Researcher: The target is an exonuclease domain-containing protein from Euteleostomi, possibly just one domain of it: SRGSRDHEEEMVGVGPDGEESILARVSLVNKFGKCIYDKYVKPTEKVTDYRTAVSGIRPEDIKDGEPADKPLHPSPTS

The starting design is a 77-residue minibinder: PPSLEEIAENVPNAFEILLRETGSPRRALEYIVMYIRRMRREGKYSEAADLASRGLDNAIRYGYRDVIRDILEAAQQ

Predicted structure:
């Protein structure tokens, strides 16, 4: 509901069927089109579906991503 | 809690300062979301962007998915 593309969160699939989601990329672009933040997140669980056709994420993109101490599953309220 | 000006002049250290003040990485990041919003309201856009970038690194590190979203939303307003 906040509209288009000033920021973006991309998910990849985890779990046996790839149906669960975990955050794999975070980006933020200001109103002038300048990229303020764009980092891949290193998965804390085995990725079973990179969802590349939609996410654009490939294994080499996230193997060295920003570390996380806990799984970054979708927020319950979003 | 520190003043907005103190945080705005010390963006690289803001998380450490707030962590020391609150004793909680989660609370420190909640304050960061608040400071981002206040900085933007006062036209401190460069400082807010820098604070958001550093806050995102920490929110990702600690695994606070809801805080990641809050930072992204705050930095756009």
């Amino acid at each position: 509901s906040r509209g288009s593309r000033d920021h973006e969160e991309e998910m990849v699939g985890v779990g046996p069927d790839g149906e669960e989601s975990i955050l794999a990329r975070v980006s933020l672009v200001n109103k002038f089109g300048k990229c303020i933040y764009d980092k891949y997140v290193k998965p804390t669980e085995k990725v079973t579906d990179y969802r590349t056709a939609v996410s654009g994420i490939r294994p080499e993109d996230i193997k060295d991503g920003e570390p996380a101490d806990k799984p970054l599953h979708p927020s319950p309220t979003s | 809690p520190p003043s907005l000006e103190e945080i705005a002049e010390n963006v690289p250290n803001a998380f450490e300062i707030l962590l020391r003040e609150t004793g909680s990485p989660r609370r420190a990041l909640e304050y960061i979301v608040m400071y981002i919003r206040r900085m933007r309201r006062e036209g401190k856009y460069s400082e807010a962007a820098d604070l958001a970038s550093r806050g995102l690194d920490n929110a990702i590190r600690y695994g606070y998915r809801d805080v990641i979203r809050d930072i992204l939303e705050a930095a756009q307003q």

All structures and binding outcomes here are computed predictions, and none has been measured.

What does Leu56Phe+Tyr64Gln do to the binder?

Modeller: Predicted binding is greatly reduced. In the starting design, our baseline, Leu56 on helix 4 rests against the target's Val26 and Tyr37, while Tyr64, in a loop, only grazes target Leu72. The variant has no reliable placement on the target. A rigid phenyl ring may be too bulky for leucine's spot, though the paired change leaves the cause open.

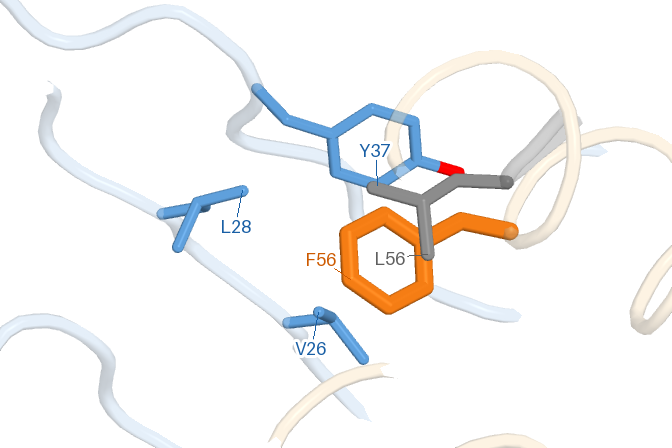
Leu56Phe near target Val26, Leu28 and Tyr37, with the old side chain gray, the new one orange and target residues blue. These views use one predicted model apiece and draw its polar contacts as dashes; the discussion ignores those that don't recur across predictions.

Researcher: What about Asp57Asn+Ile60Arg?

Modeller: It is far less likely to bind, by the model. Asp57 hydrogen-bonds to target Tyr37 and forms a salt bridge with Lys39, while Ile60 lies against the target's Tyr37, Val41 and Glu66. Asparagine gives up the charge, and arginine brings one to a largely nonpolar patch. Either could explain why the complex becomes uncertain.

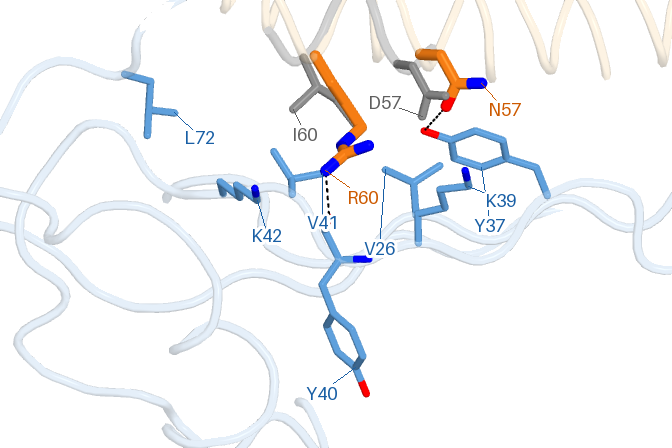
Asp57Asn+Ile60Arg near target Tyr37, Lys39 and Val41.

Researcher: And Leu56Arg alone?

Modeller: That is predicted to destabilize the complex severely, leaving no dependable binding position. This time the loss belongs to position 56. Burying a charged group against the target's Val26 and Tyr37 would cost it its surrounding water, which probably makes arginine a poor substitute for leucine.

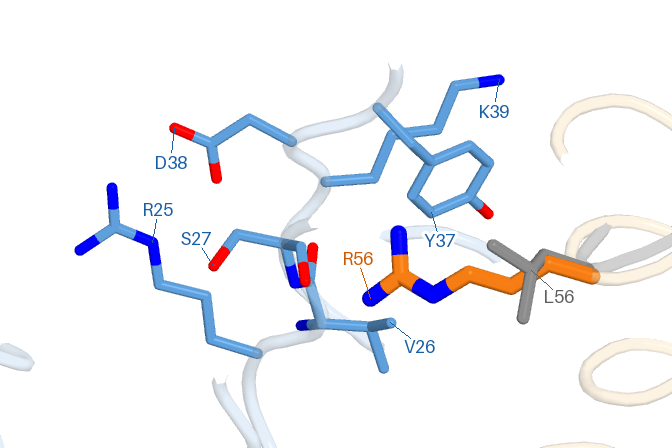
Leu56Arg, laid onto the earlier design's pose, near target Val26 and Tyr37.

Researcher: How does Leu56Tyr+Ile68Leu fare?

Modeller: It comes out far behind in the prediction. Ile68, on helix 5, touches target Val26 and Leu72, so both changes affect the same hydrophobic patch. Tyrosine adds bulk and leucine shifts a branch point. Poor fit is plausible, but with no trustworthy arrangement to inspect, I can't assign it to either.

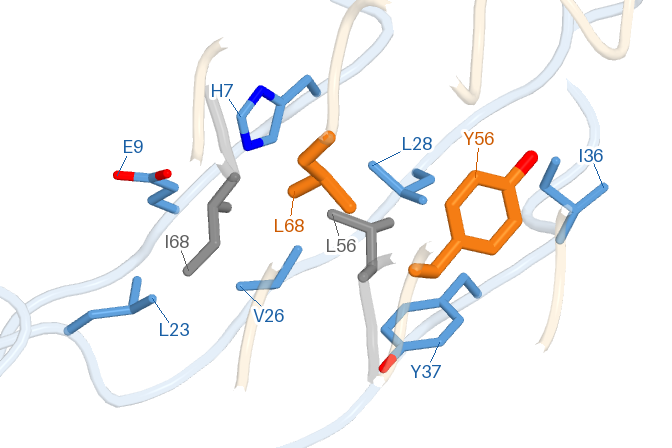
Leu56Tyr+Ile68Leu near target Leu23, Val26, Leu28 and Tyr37.

Researcher: What happens with Leu56Pro+Arg61Lys?

Modeller: It is predicted to bind much more weakly, and the model cannot settle where it sits. Arg61, on helix 4, makes a backbone-to-backbone hydrogen bond with target Asp69, which lysine could also make. I suspect proline more, since it lacks leucine's reach toward target Val26 and Tyr37 and can distort a helix. The starting design remains the baseline.

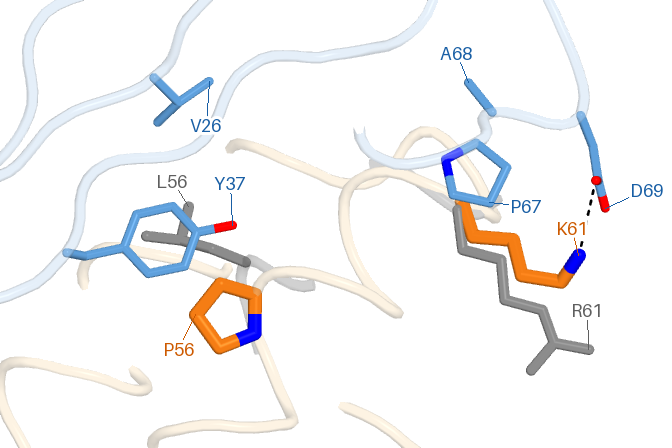
Leu56Pro+Arg61Lys near target Val26, Tyr37 and Asp69.

Researcher: What does Arg65Tyr do?

Modeller: Predicted binding is improved. Arg65, on helix 5, had a salt bridge with target Glu9 and leaned on Leu23, Leu72 and Ser75. Tyrosine hydrogen-bonds to Glu9 and lies against it, along with the target's Met11, Leu23, His73 and Pro74. The ring seems to suit this partly nonpolar surface while keeping a polar link. This becomes the baseline.

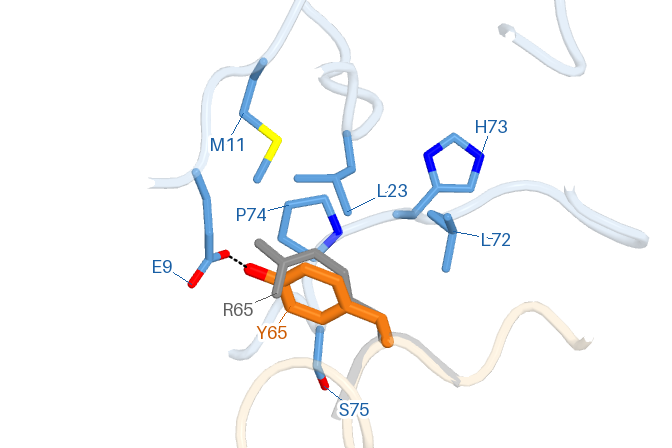
Arg65Tyr near target Glu9, Met11, Leu23, His73 and Pro74.

Researcher: On that baseline, what about Arg61Met?

Modeller: It comes out behind in the prediction. The backbone bond to target Asp69 survives, but elsewhere the binder's Tyr65 stops packing against target Glu9, and its Arg69 loses a salt bridge to that glutamate. The local contact doesn't explain this. Possibly a positive charge at 61 helps position the binder near the target's acidic loop.

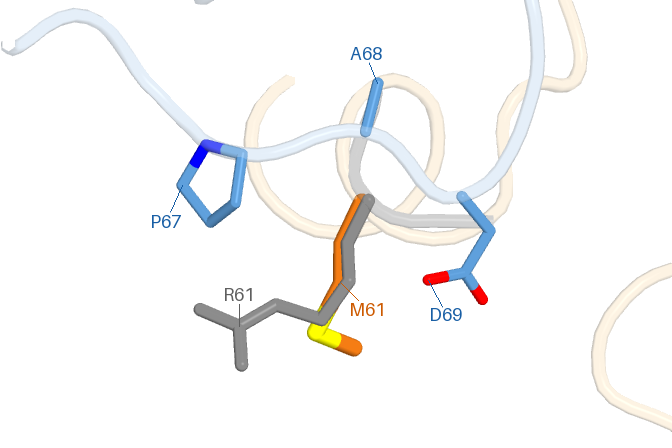
Arg61Met near target Pro67, Ala68 and Asp69.

Researcher: And Arg69Tyr?

Modeller: The model makes this design less likely to bind. On helix 5, Arg69's salt bridge with target Glu9 gives way to simple contact with the ring. The binder's Tyr65 also loses its hydrogen bond and packing with Glu9. That glutamate apparently prefers a positive partner at 69.

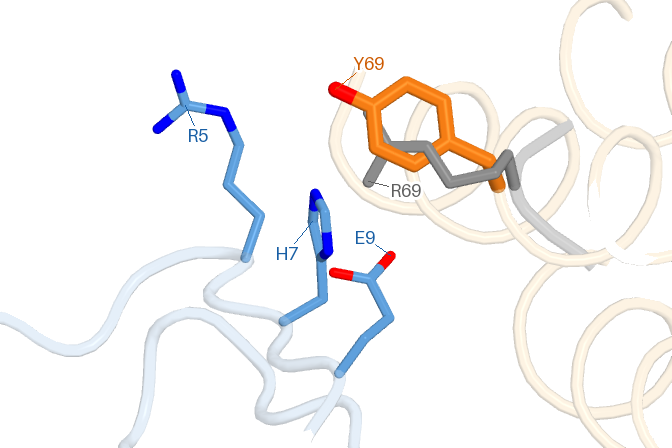
Arg69Tyr near target Arg5, His7 and Glu9.

Researcher: How about Ile60Val?

Modeller: It is predicted to bind more weakly. Both side chains touch target Val41, so the contacts alone don't account for it. Valine is one carbon smaller and may fill the space less snugly. The baseline keeps Ile60.

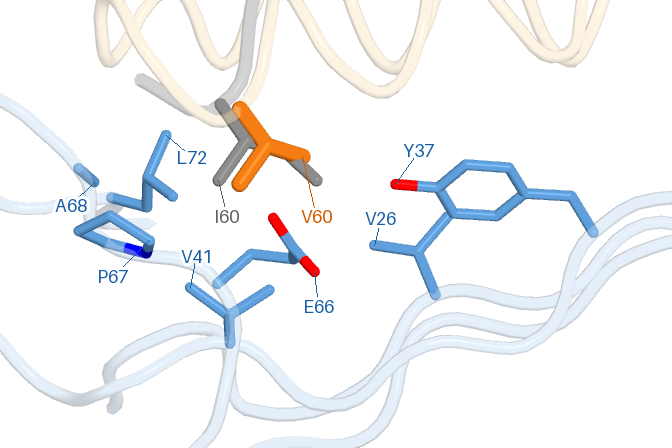
Ile60Val near target Val26, Tyr37 and Val41.

Researcher: What comes of Tyr65Met+Gln76Arg?

Modeller: The pair is predicted to stabilize the complex. Methionine gives up tyrosine's hydrogen bond and wider footprint, settling against target Leu23 and Leu72, which suit a flexible nonpolar chain. Further along helix 5, Gln76 touched target Asp6 and His7, whereas arginine forms a salt bridge with Glu8. The binder's Leu72 shifts from target His7 and Glu9 to Glu8, and its Arg69 gains packing against Glu9. Neither change can take sole credit, and both enter the baseline.

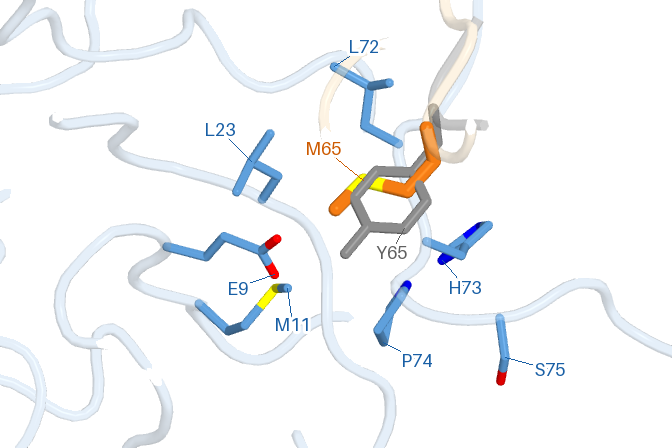
Tyr65Met near target Glu9, Leu23 and Leu72.

Researcher: What does Ser53Pro+Asp57His do?

Modeller: It is more likely to bind, by the model. On helix 4, Ser53's hydrogen bond to the backbone of target Ile36 is replaced by a proline ring nestled against Ile36 and Tyr37. Asp57 engaged target Tyr37 and Lys39 but sat near the like-charged Glu66; histidine drops those contacts and hydrogen-bonds to Glu66.

Elsewhere, the binder's Tyr45, Leu56 and Leu72 gain contact with target Lys31, Leu28 and Glu9 respectively, while its Ala49 leaves target Ile36. Relieved repulsion and added nonpolar contact may both contribute. The pair joins the baseline.

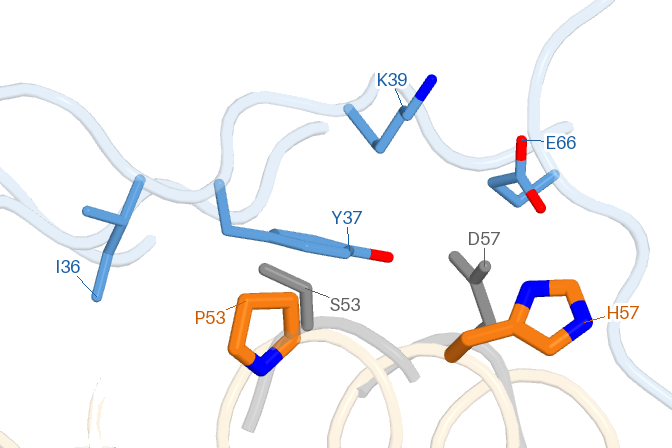
Ser53Pro+Asp57His near target Ile36, Tyr37, Lys39 and Glu66.

Researcher: What about Tyr45Trp+Arg61Lys?

Modeller: Predicted binding is essentially unchanged. Tryptophan, on helix 4, lies against target Lys31 as tyrosine did, and either ring offers a flat face to that lysine's carbon chain. Lys61 keeps the positive charge and the backbone bond to target Asp69. The baseline stays.

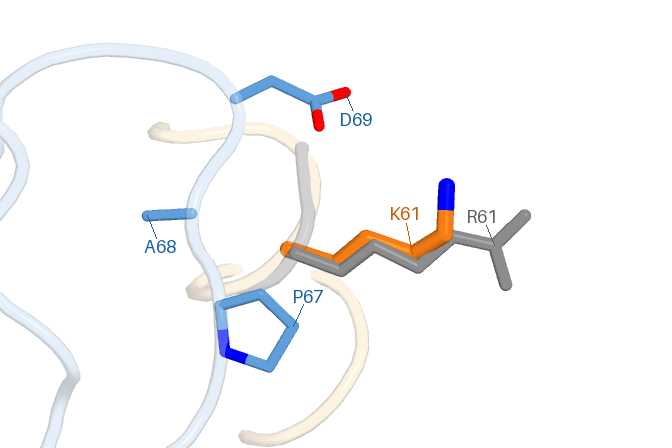
Arg61Lys near target Pro67, Ala68 and Asp69.

Researcher: And Tyr45Asn+Arg61Glu?

Modeller: That falls far behind in the prediction, with no credible docking. Asparagine removes the ring that met target Lys31, and glutamate puts a negative charge near the target's Glu66 and Asp69. Repulsion would fit the earlier loss with methionine and tolerance of lysine, but position 45 could matter too.

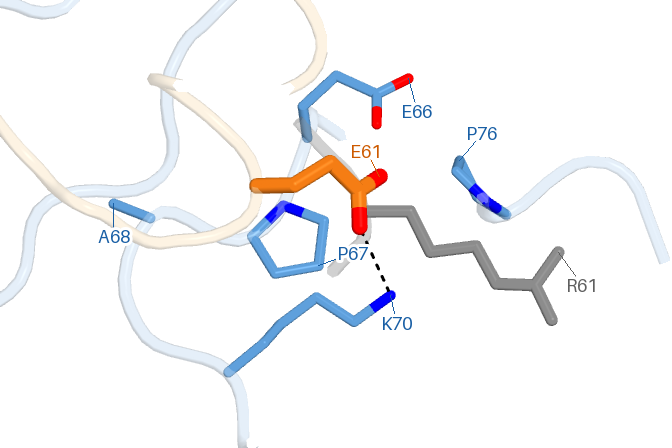
Arg61Glu near target Glu66, Pro67, Ala68 and Lys70.

Researcher: How does Arg61Lys+Tyr64Gln compare?

Modeller: It comes out about level in the prediction. The backbone bond to target Asp69 persists, and glutamine, like tyrosine, only brushes target Lys70 and Leu72. The binder's Met65 picks up target His73 without evident benefit. This tolerance suggests that phenylalanine caused the loss in Leu56Phe+Tyr64Gln, although the baseline was different then.

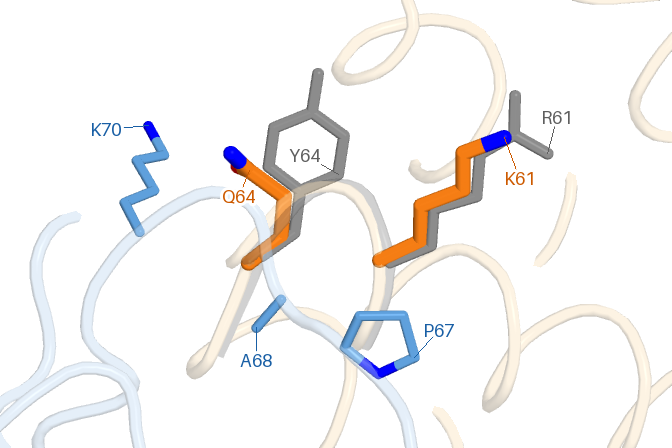
Arg61Lys+Tyr64Gln near target Pro67, Ala68 and Lys70.

Researcher: What does Glu5Arg do?

Modeller: The design is about as likely to bind as the baseline, by the model. Position 5 is on helix 1, and neither side chain makes lasting contact with the target. Separately, the binder's Arg76 comes near the target's own Arg5, a like-charge pairing with no apparent cost.

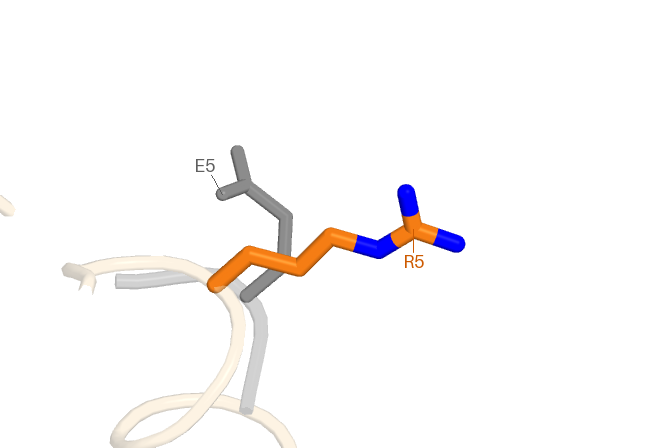
Glu5Arg, with no target residue close enough to be drawn.

Researcher: And Tyr45Trp+Tyr64Gln?

Modeller: Predicted binding holds roughly steady. Trp45 keeps the contact with target Lys31, Gln64 skims target Lys70 and Leu72, and the binder's Met65 again reaches target His73. Swapping one ring for another and altering a marginal loop residue seem to matter little, and neither is kept.

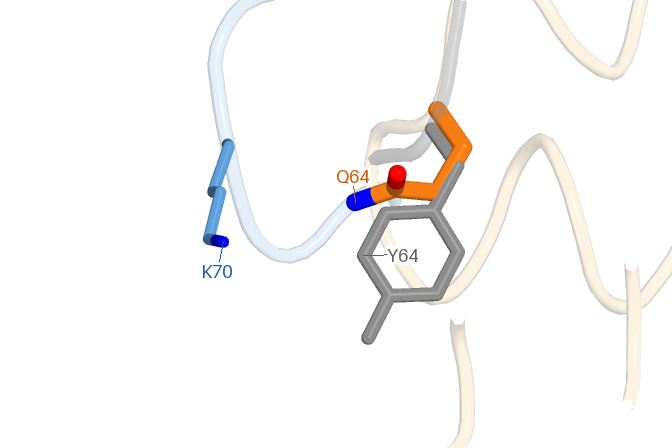
Tyr64Gln near target Lys70.

Researcher: What about Met34Tyr+Arg61Lys?

Modeller: The complex is predicted to be about as stable as before. Position 34, on helix 3, has no consistent target contact with either side chain. Lys61 preserves the backbone bond to target Asp69, and the binder's Met65 adds target His73. The baseline stands.

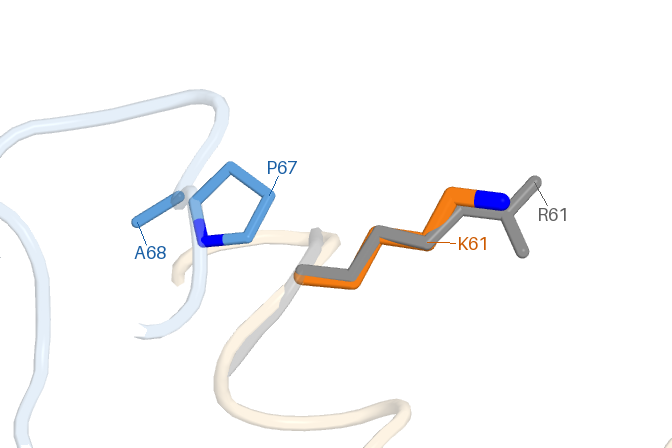
Arg61Lys near target Pro67 and Ala68.

Researcher: How does Ala52Asp+Ile68Ala fare?

Modeller: It is predicted to bind far more weakly, with no convincing placement. Ala52, on helix 4, just reaches target Leu28, so aspartate would put a charge beside a hydrophobic side chain. Trimming Ile68 to alanine probably removes its contact with target Leu72. Either could be responsible, and both are discarded.

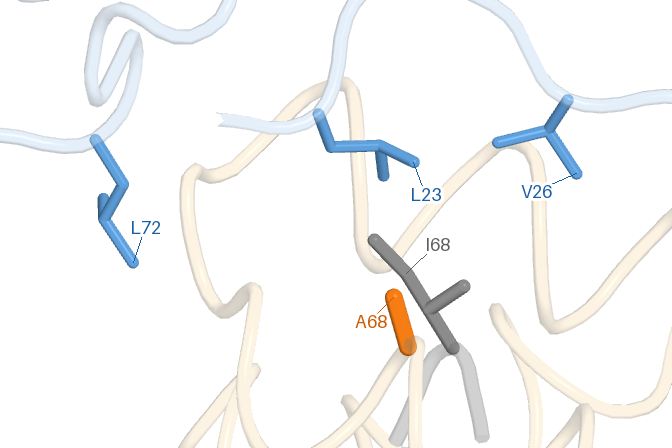
Ile68Ala near target Leu23, Val26 and Leu72.

Researcher: Which design is best overall?

Modeller: The one carrying Ser53Pro+Asp57His+Arg65Met+Gln76Arg relative to the start. It comes out far ahead of the starting design in the prediction, with a confidently modelled interface.

Its sequence is: PPSLEEIAENVPNAFEILLRETGSPRRALEYIVMYIRRMRREGKYSEAADLAPRGLHNAIRYGYMDVIRDILEAARQ

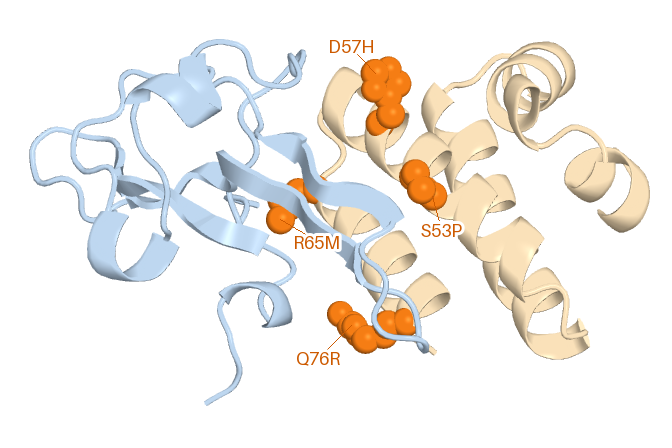
The whole final complex, with the target pale blue, the binder pale orange and side chains that differ from the start as orange spheres.

Researcher: What does this target want from a binder?

Modeller: The predictions favor helices 4 and 5 laying nonpolar side chains over the target's Leu23, Val26, Leu28, Ile36, Tyr37, Val41 and Leu72. The binder supplies Pro53, Leu56, Ile60, Met65, Ile68, Leu72 and Ala75. Leucine at 56 and isoleucine at 60 outdo every replacement tried, though most came paired with other changes. Position 65 accepts methionine or tyrosine.

Around that patch, they favor partners for the target's acidic residues: Arg69 for Glu9, Arg76 for Glu8 and His57 for Glu66. Position 61 bonds through its backbone to target Asp69 and does best with arginine or lysine, while an aromatic ring at 45 covers target Lys31. Binder positions 5, 34 and 64 tolerate the changes tried.

The predictions argue against arginine at 56, shortening Ile60, and removing the positive charge at 61 or 69. With less certainty, because the changes came in pairs, they also disfavor aromatic rings or proline at 56, arginine at 60, acids at 52 or 61, and alanine at 68.